The target was the putative HTH-type transcriptional regulator slr0846 from Bacteria.

Target sequence: MKLTTKSHYSVKALLDLALQPDYGPASVKAIAERQNIPGPYLEKLLITLRRAGIVNAYRGVRGGYQLAQAPDQISLGQILAALEESLEPFPQYGDDQSLAEDWVTLSVWRQLHQKFVKALYSITLADLYYDARSWQAAQGEGINFIV

Starting minibinder sequence: MSAVEEHEEFLYRNIDPELVEQAEELAEGGGDDEFNRMFRLAMAAVAFDPKNAKKIIRAVFQIMLRR

All structures and binding outcomes here are computed predictions, with no experimental measurement behind them.

The first variant, N36D+A44G, altered two residues in binder helix 3. Their contacts were unknown because the starting design could not be placed reliably on the target. The variant's predicted affinity stayed about level with that of the starting design, which remained the incumbent. The added negative charge and lost methyl group together left the binding mode undefined.

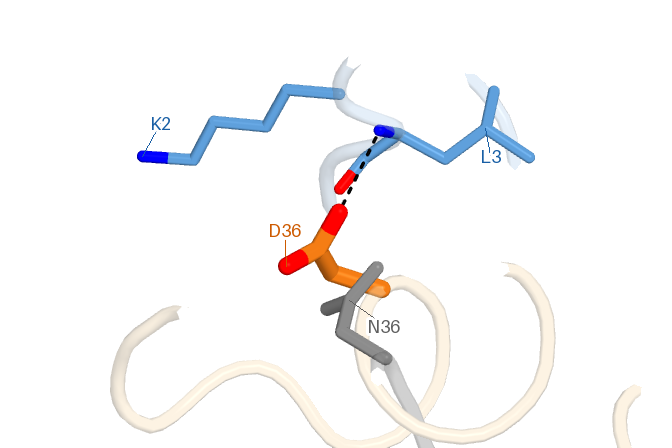
N36D near target Lys2 and Leu3, with the old side chain gray, the new one orange and target residues blue. In every panel, a dashed line is a polar contact in that particular model; the discussion ignores those that don't recur across predictions.

N36D+M43H paired the same aspartate with a mutation at Met43, another helix 3 residue without defined contacts. The predicted effect was stronger binding, and this variant became the incumbent. Binder Asp36 lay against target Lys2 and hydrogen-bonded to the backbone of Lys2 and Leu3. Binder His43 packed against target Met1 and Phe116 and hydrogen-bonded to His113. Because Asp36 had not helped alongside Gly44, the likelier contributor was histidine, whose ring can both pack and hydrogen-bond.

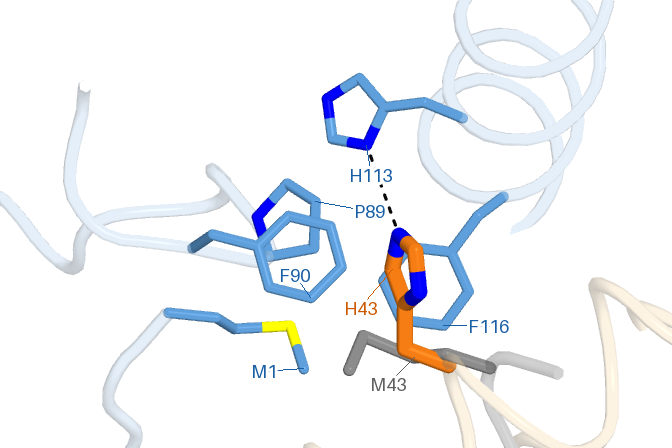
M43H among target Met1, Pro89, Phe90, His113 and Phe116.

L11F+R40Y replaced Leu11 in helix 1, which rested on target Asp131, and Arg40 in helix 3, which grazed target Met1. The pair disfavored binding in the model. Phe11 found no stable partner, and Tyr40 only brushed target Pro89, Phe90 and Pro91. The binder shifted, costing Phe39 its packing on target Leu80 and Leu87, and Lys54 its salt bridge to target Asp127. These losses apparently outweighed new contacts elsewhere.

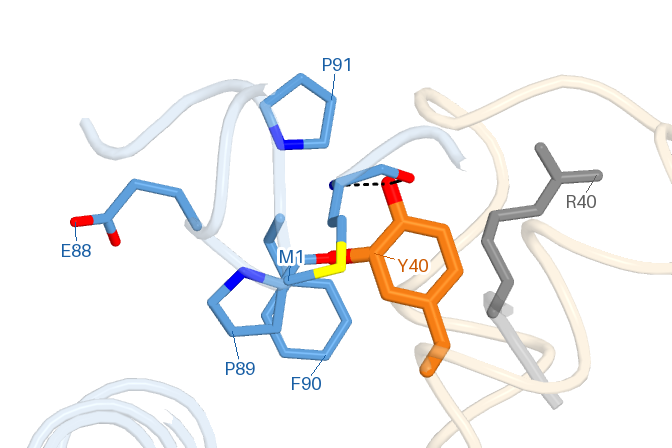
R40Y beside target Met1, Pro89, Phe90 and Pro91.

F35S+H43M removed two rings from helix 3: Phe35, which contacted target Leu3 and His8, and His43, which engaged target Met1, His113 and Phe116. Predicted binding got much worse, and the complex lost its defined arrangement. Serine offers little packing surface and methionine cannot reproduce histidine's hydrogen bond, so either mutation could have been responsible.

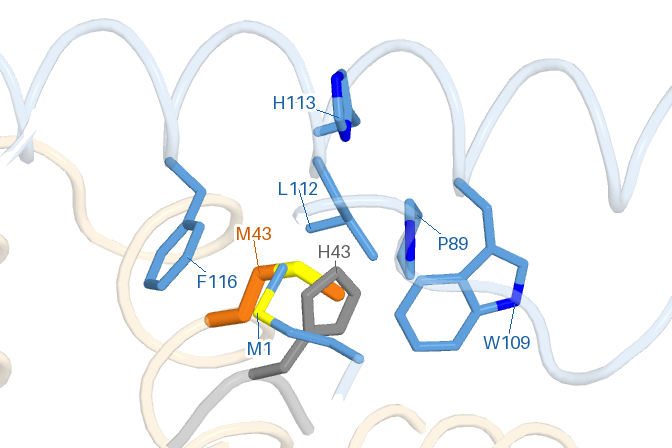
H43M near target Met1, His113 and Phe116.

E8I+H43V changed Glu8 in helix 1, in marginal contact with target Trp135, and again replaced the His113 partner, His43. The binder was predicted to underperform the incumbent by a wide margin, and no reliable placement emerged. Valine is short and nonpolar, so the result was consistent with a need for histidine, although E8I may have contributed.

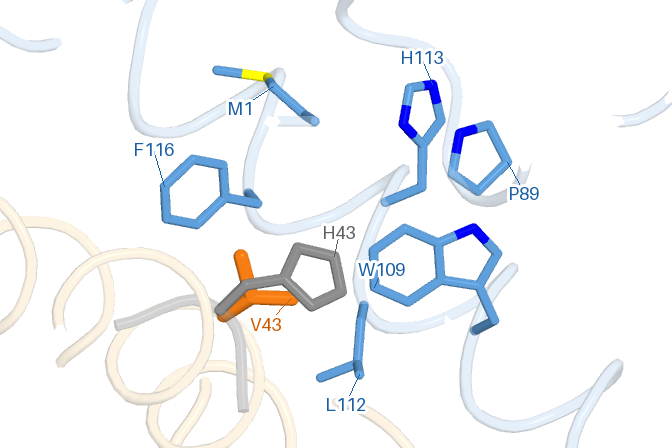
H43V near target Met1, His113 and Phe116.

H7Q+R58K affected helices 1 and 4. His7 had contacted target Ser134 and Ala138, hydrogen-bonding to the former's backbone. Arg58 had lain across target Ile123, Asp127 and Asp131, forming a salt bridge with the last. The variant's predicted affinity sank below the incumbent's, and its position became uncertain. Lysine preserved the charge but may have lacked arginine's reach and multiple hydrogen-bond donors. The effect of H7Q could not be separated.

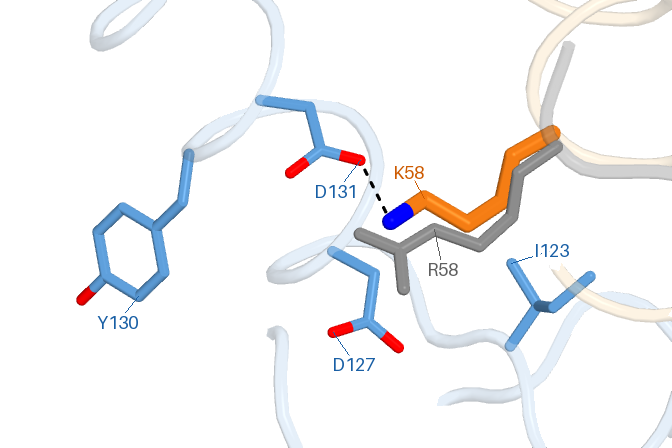
R58K beside target Ile123, Asp127 and Asp131.

A3L+K54R enlarged Ala3 in helix 1, which skimmed target Ala138, and replaced Lys54 in helix 4, which packed on target Ile123 and paired with Asp127. The predicted effect was stronger binding, and both mutations were carried forward. Leu3 made no lasting contact. Arg54 kept the lysine's interactions and added hydrogen bonds to target Ser122, including its backbone. This made the guanidinium group the more plausible source of the gain, although packing also rearranged elsewhere.

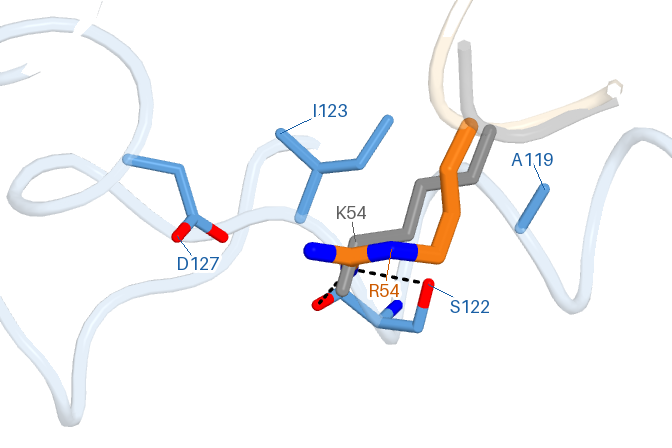
K54R beside target Ser122, Ile123 and Asp127.

R40H replaced an arginine that now packed on target Pro89 and hydrogen-bonded to its backbone. The mutation was predicted to disfavor binding. His40 bonded to the backbone of target Met1 instead, and binder Pro50 lost contact with target Lys115. In this background, the new bond apparently did not compensate for the lost contacts.

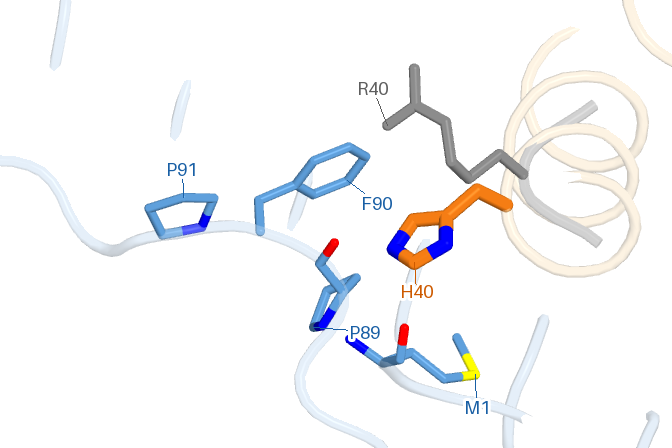
R40H near target Met1 and Pro89.

D36N+H43M restored two starting residues. Asp36 had rested on target Met1, while His43 had packed against target Pro89, Phe90 and Phe116 and hydrogen-bonded to His113. Modelled binding got far worse, with no dependable binding mode. Arg54 therefore seemed unable to secure the interface without this helix 3 pair.

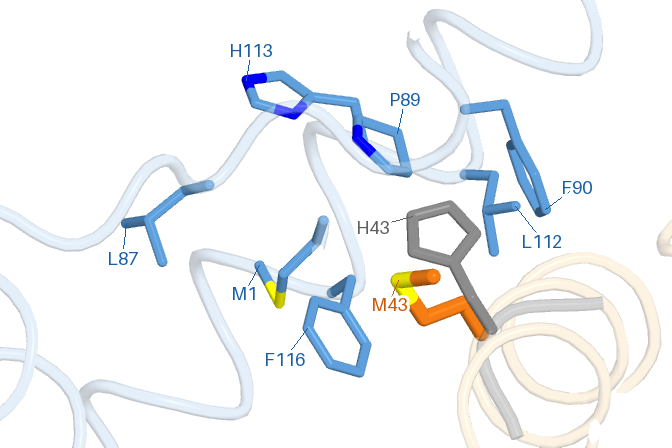
H43M among target Pro89, Phe90, His113 and Phe116.

A47D+F61I changed Ala47 in helix 3, which sat against target Leu112, and Phe61 in helix 4, which contacted target Val11 and Leu76. In the prediction, the binder greatly underperformed the incumbent. Asp47 scarcely reached Leu112, Ile61 exchanged Val11 for target Leu128, and the binder moved, separating its Val46 from target Phe116. A charge beside leucine and a smaller side chain in a hydrophobic patch were both plausible causes.

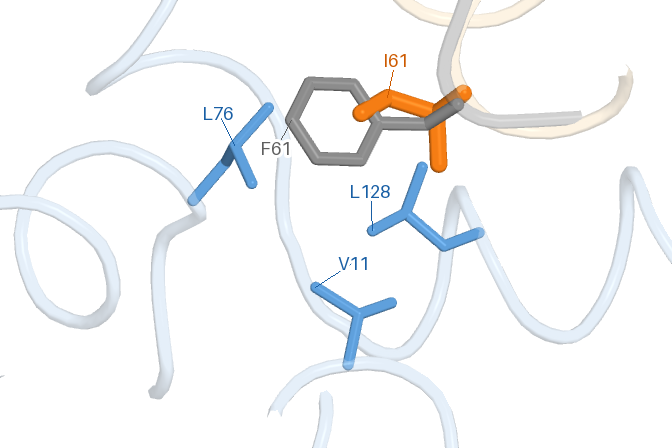
F61I among target Val11, Leu76 and Leu128.

L26F+R40E replaced Leu26 in helix 2, which packed on target Phe90 and Trp109, and Arg40, the partner of target Pro89. The variant's predicted affinity fell far below the incumbent's. Phe26 held no consistent contact, and Glu40 only grazed target Met1. The rigid ring may have fitted poorly, and glutamate cannot donate arginine's hydrogen bond to a backbone carbonyl.

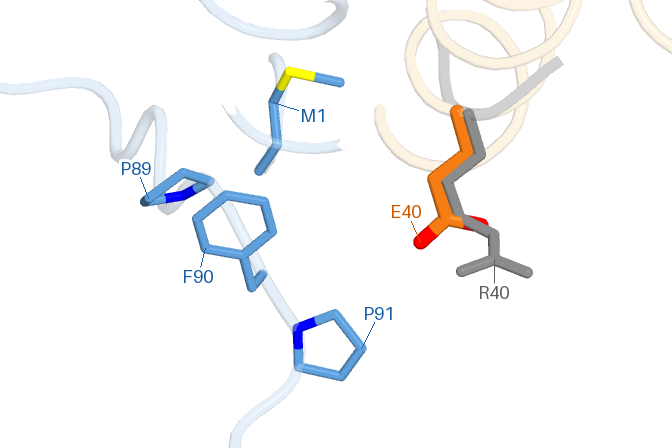
R40E near target Met1 and Pro89.

R67H altered the binder's C-terminal residue, which lightly touched target His8 and Lys12. The computed effect was neither stronger nor weaker binding, and the incumbent was retained. His67 still brushed His8, suggesting that this peripheral position contributed little with either side chain.

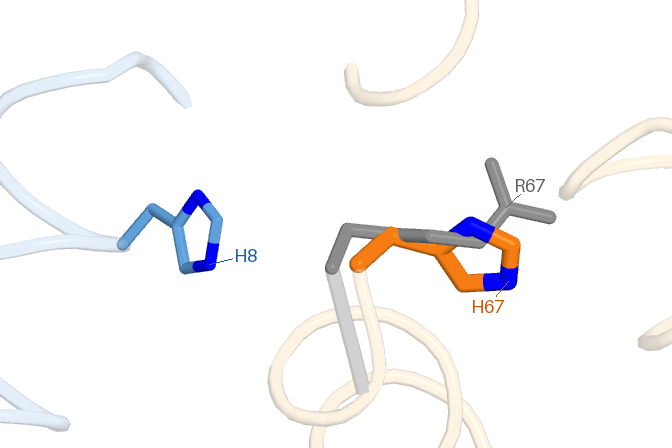
R67H beside target His8.

G30R+R40H combined a mutation at Gly30, a loop residue with no stable target contact, with another replacement of Arg40 beside target Pro89. The pair favored binding in the model and produced a new incumbent. Arg30 just reached target Phe90, and His40 again bonded to the backbone of target Met1. Binder Asp32 gained a salt bridge to target Lys2. Since R40H alone had been unfavorable, the benefit apparently depended on Arg30, perhaps through repositioning of the loop containing it.

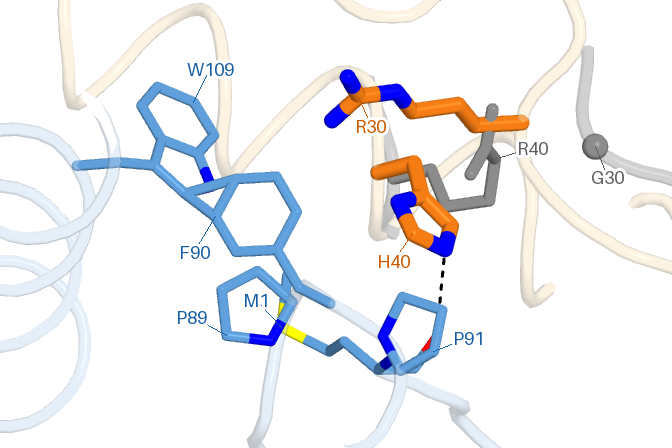
G30R and R40H near target Met1, Pro89, Phe90 and Trp109.

L26Q+R58M replaced Leu26, which rested on target Trp109, and Arg58, which now formed salt bridges with both target Asp127 and Asp131. Predicted binding got much worse. Gln26 had no steady partner, while Met58 preserved the arginine's packing but neither salt bridge. Losing charge complementarity was a likely cause, though the lost leucine contact may also have mattered.

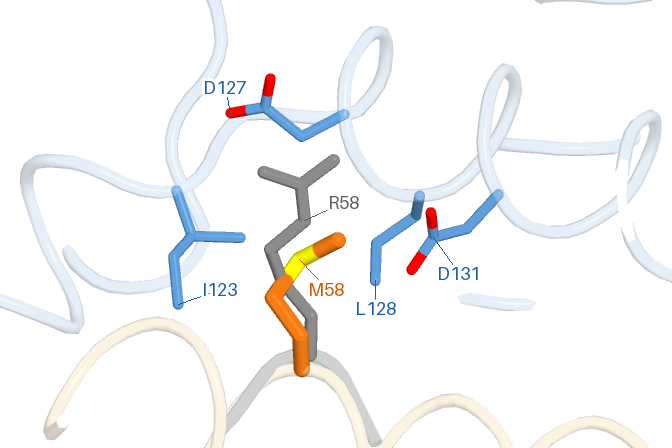
R58M beside target Ile123, Asp127 and Asp131.

I57V+Q62R changed two helix 4 residues. Ile57 had packed among target Phe116, Ala119, Leu120 and Ile123. Gln62 had contacted target Asp131, Ala132 and Trp135 and hydrogen-bonded to the backbone of Leu128 and Ala132. The binder was predicted to perform like the incumbent and was not adopted. Val57 kept all four partners, whereas Arg62 retained only Asp131. New packing by binder Phe61 and Leu65 may have balanced the losses.

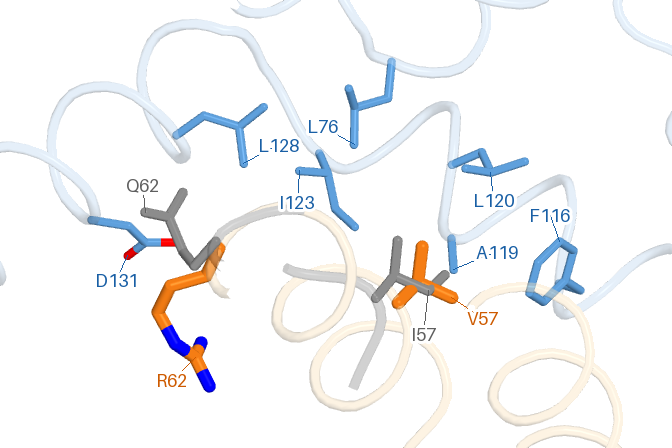
I57V and Q62R near target Phe116, Leu120, Ile123 and Asp131.

I63R introduced a charge at a helix 4 position without persistent target contact. The variant's predicted affinity dropped far below the incumbent's. Arg63 also found no partner, but the binder shifted, and its Leu26 and Asp32 lost target Trp109 and Lys2, respectively. Local contacts did not explain this; Ile63 may have supported the binder's own fold.

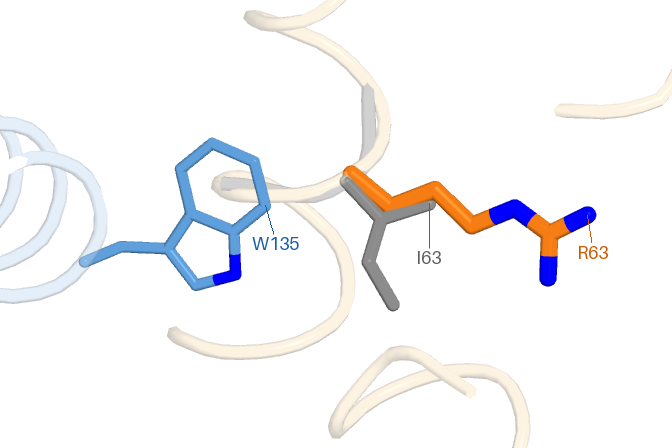
I63R near target Trp135.

F61Y added a hydroxyl to the ring that packed on target Leu3, Val11 and Leu76. The predicted effect was much weaker binding. Tyr61 retained only Leu76, and binder Leu26 and Ala47 both lost target Trp109. The nonpolar patch probably accommodated the extra polar group poorly.

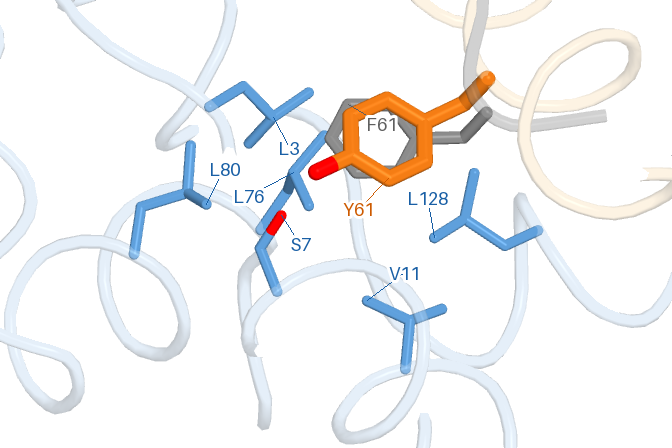
F61Y among target Leu3, Val11 and Leu76.

I57M+L65G replaced two hydrophobic helix 4 residues: Ile57, set among target Phe116, Ala119, Leu120 and Ile123, and Leu65, which contacted target Val11, Lys12 and Leu15. The pair strongly disfavored binding in the model and left the binder without a reliable position. Glycine removes side-chain packing and tends to destabilize helices, while flexible methionine may have fitted less well than isoleucine.

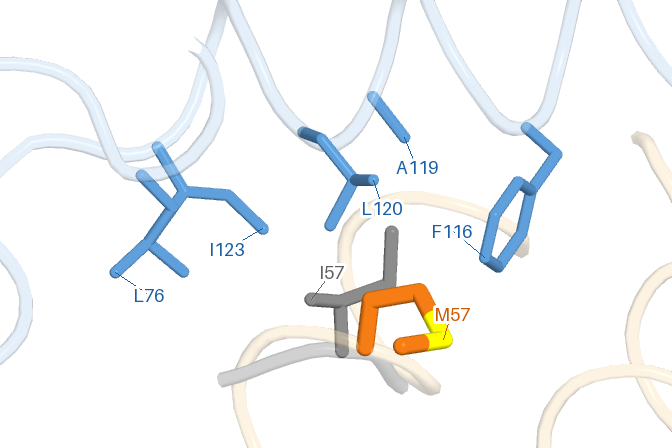
I57M among target Phe116, Ala119, Leu120 and Ile123.

Q62R alone replaced the glutamine that bonded to the backbone of target Leu128 and Ala132. Predicted binding got better, and the mutation was kept. Arg62 only brushed target Asp131 and Trp135, while binder Leu26 and Ala47 gained packing on target Phe90. The contacts at position 62 did not explain the gain. Comparison with I57V+Q62R suggested that the smaller valine had cancelled it.

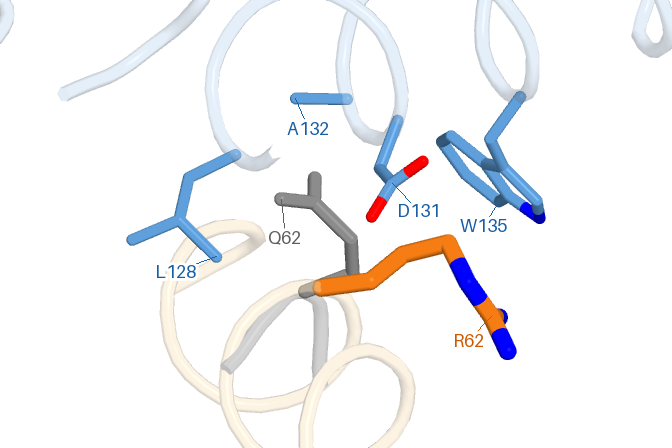
Q62R near target Leu128, Asp131, Ala132 and Trp135.

The best design carried A3L+G30R+N36D+R40H+M43H+K54R+Q62R. It had a confidently modelled interface and was predicted to bind far better than the starting design.

Final sequence: MSLVEEHEEFLYRNIDPELVEQAEELAEGRGDDEFDRMFHLAHAAVAFDPKNARKIIRAVFRIMLRR

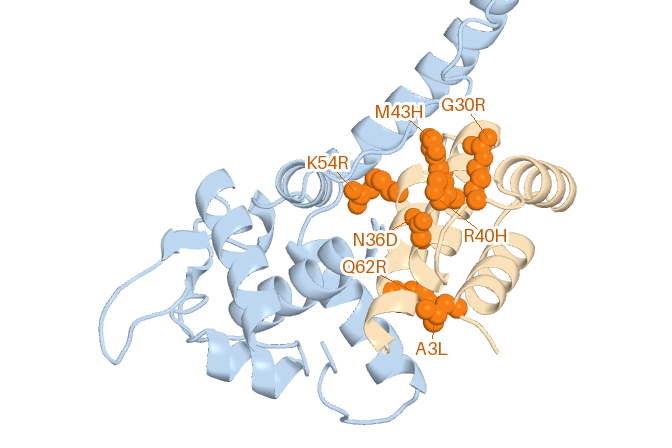
The final complex, with the target pale blue, the binder pale orange and side chains differing from the start as orange spheres.

Overall, the predictions favored a hydrophobic interface on binder helices 3 and 4, supported by specific polar interactions. Position 43 favored histidine, packed among target Leu87, Phe90 and Phe116 and hydrogen-bonded to His113. Positions 54 and 58 favored arginines facing target Asp127 and Asp131, with Arg54 also bonding to Ser122. Binder Phe39, Val46 and Ile57 covered target Phe116, while Phe61 and Leu65 occupied the nonpolar surface formed by target Val11, Leu15, Leu76 and Leu128. Binder Leu26 and the small Ala47 met target Phe90, Trp109 and Leu112. Arg62 was favored alongside Ile57, and His40 only together with Arg30.

The predictions argued most directly against tyrosine at position 61 and arginine at 63, even though Ile63 made no steady target contact. Less certainly, because the evidence came from paired mutations, they also disfavored replacing His43, Arg58 or Leu26, placing a charge at position 47, and shrinking the side chains at 35, 61 or 65.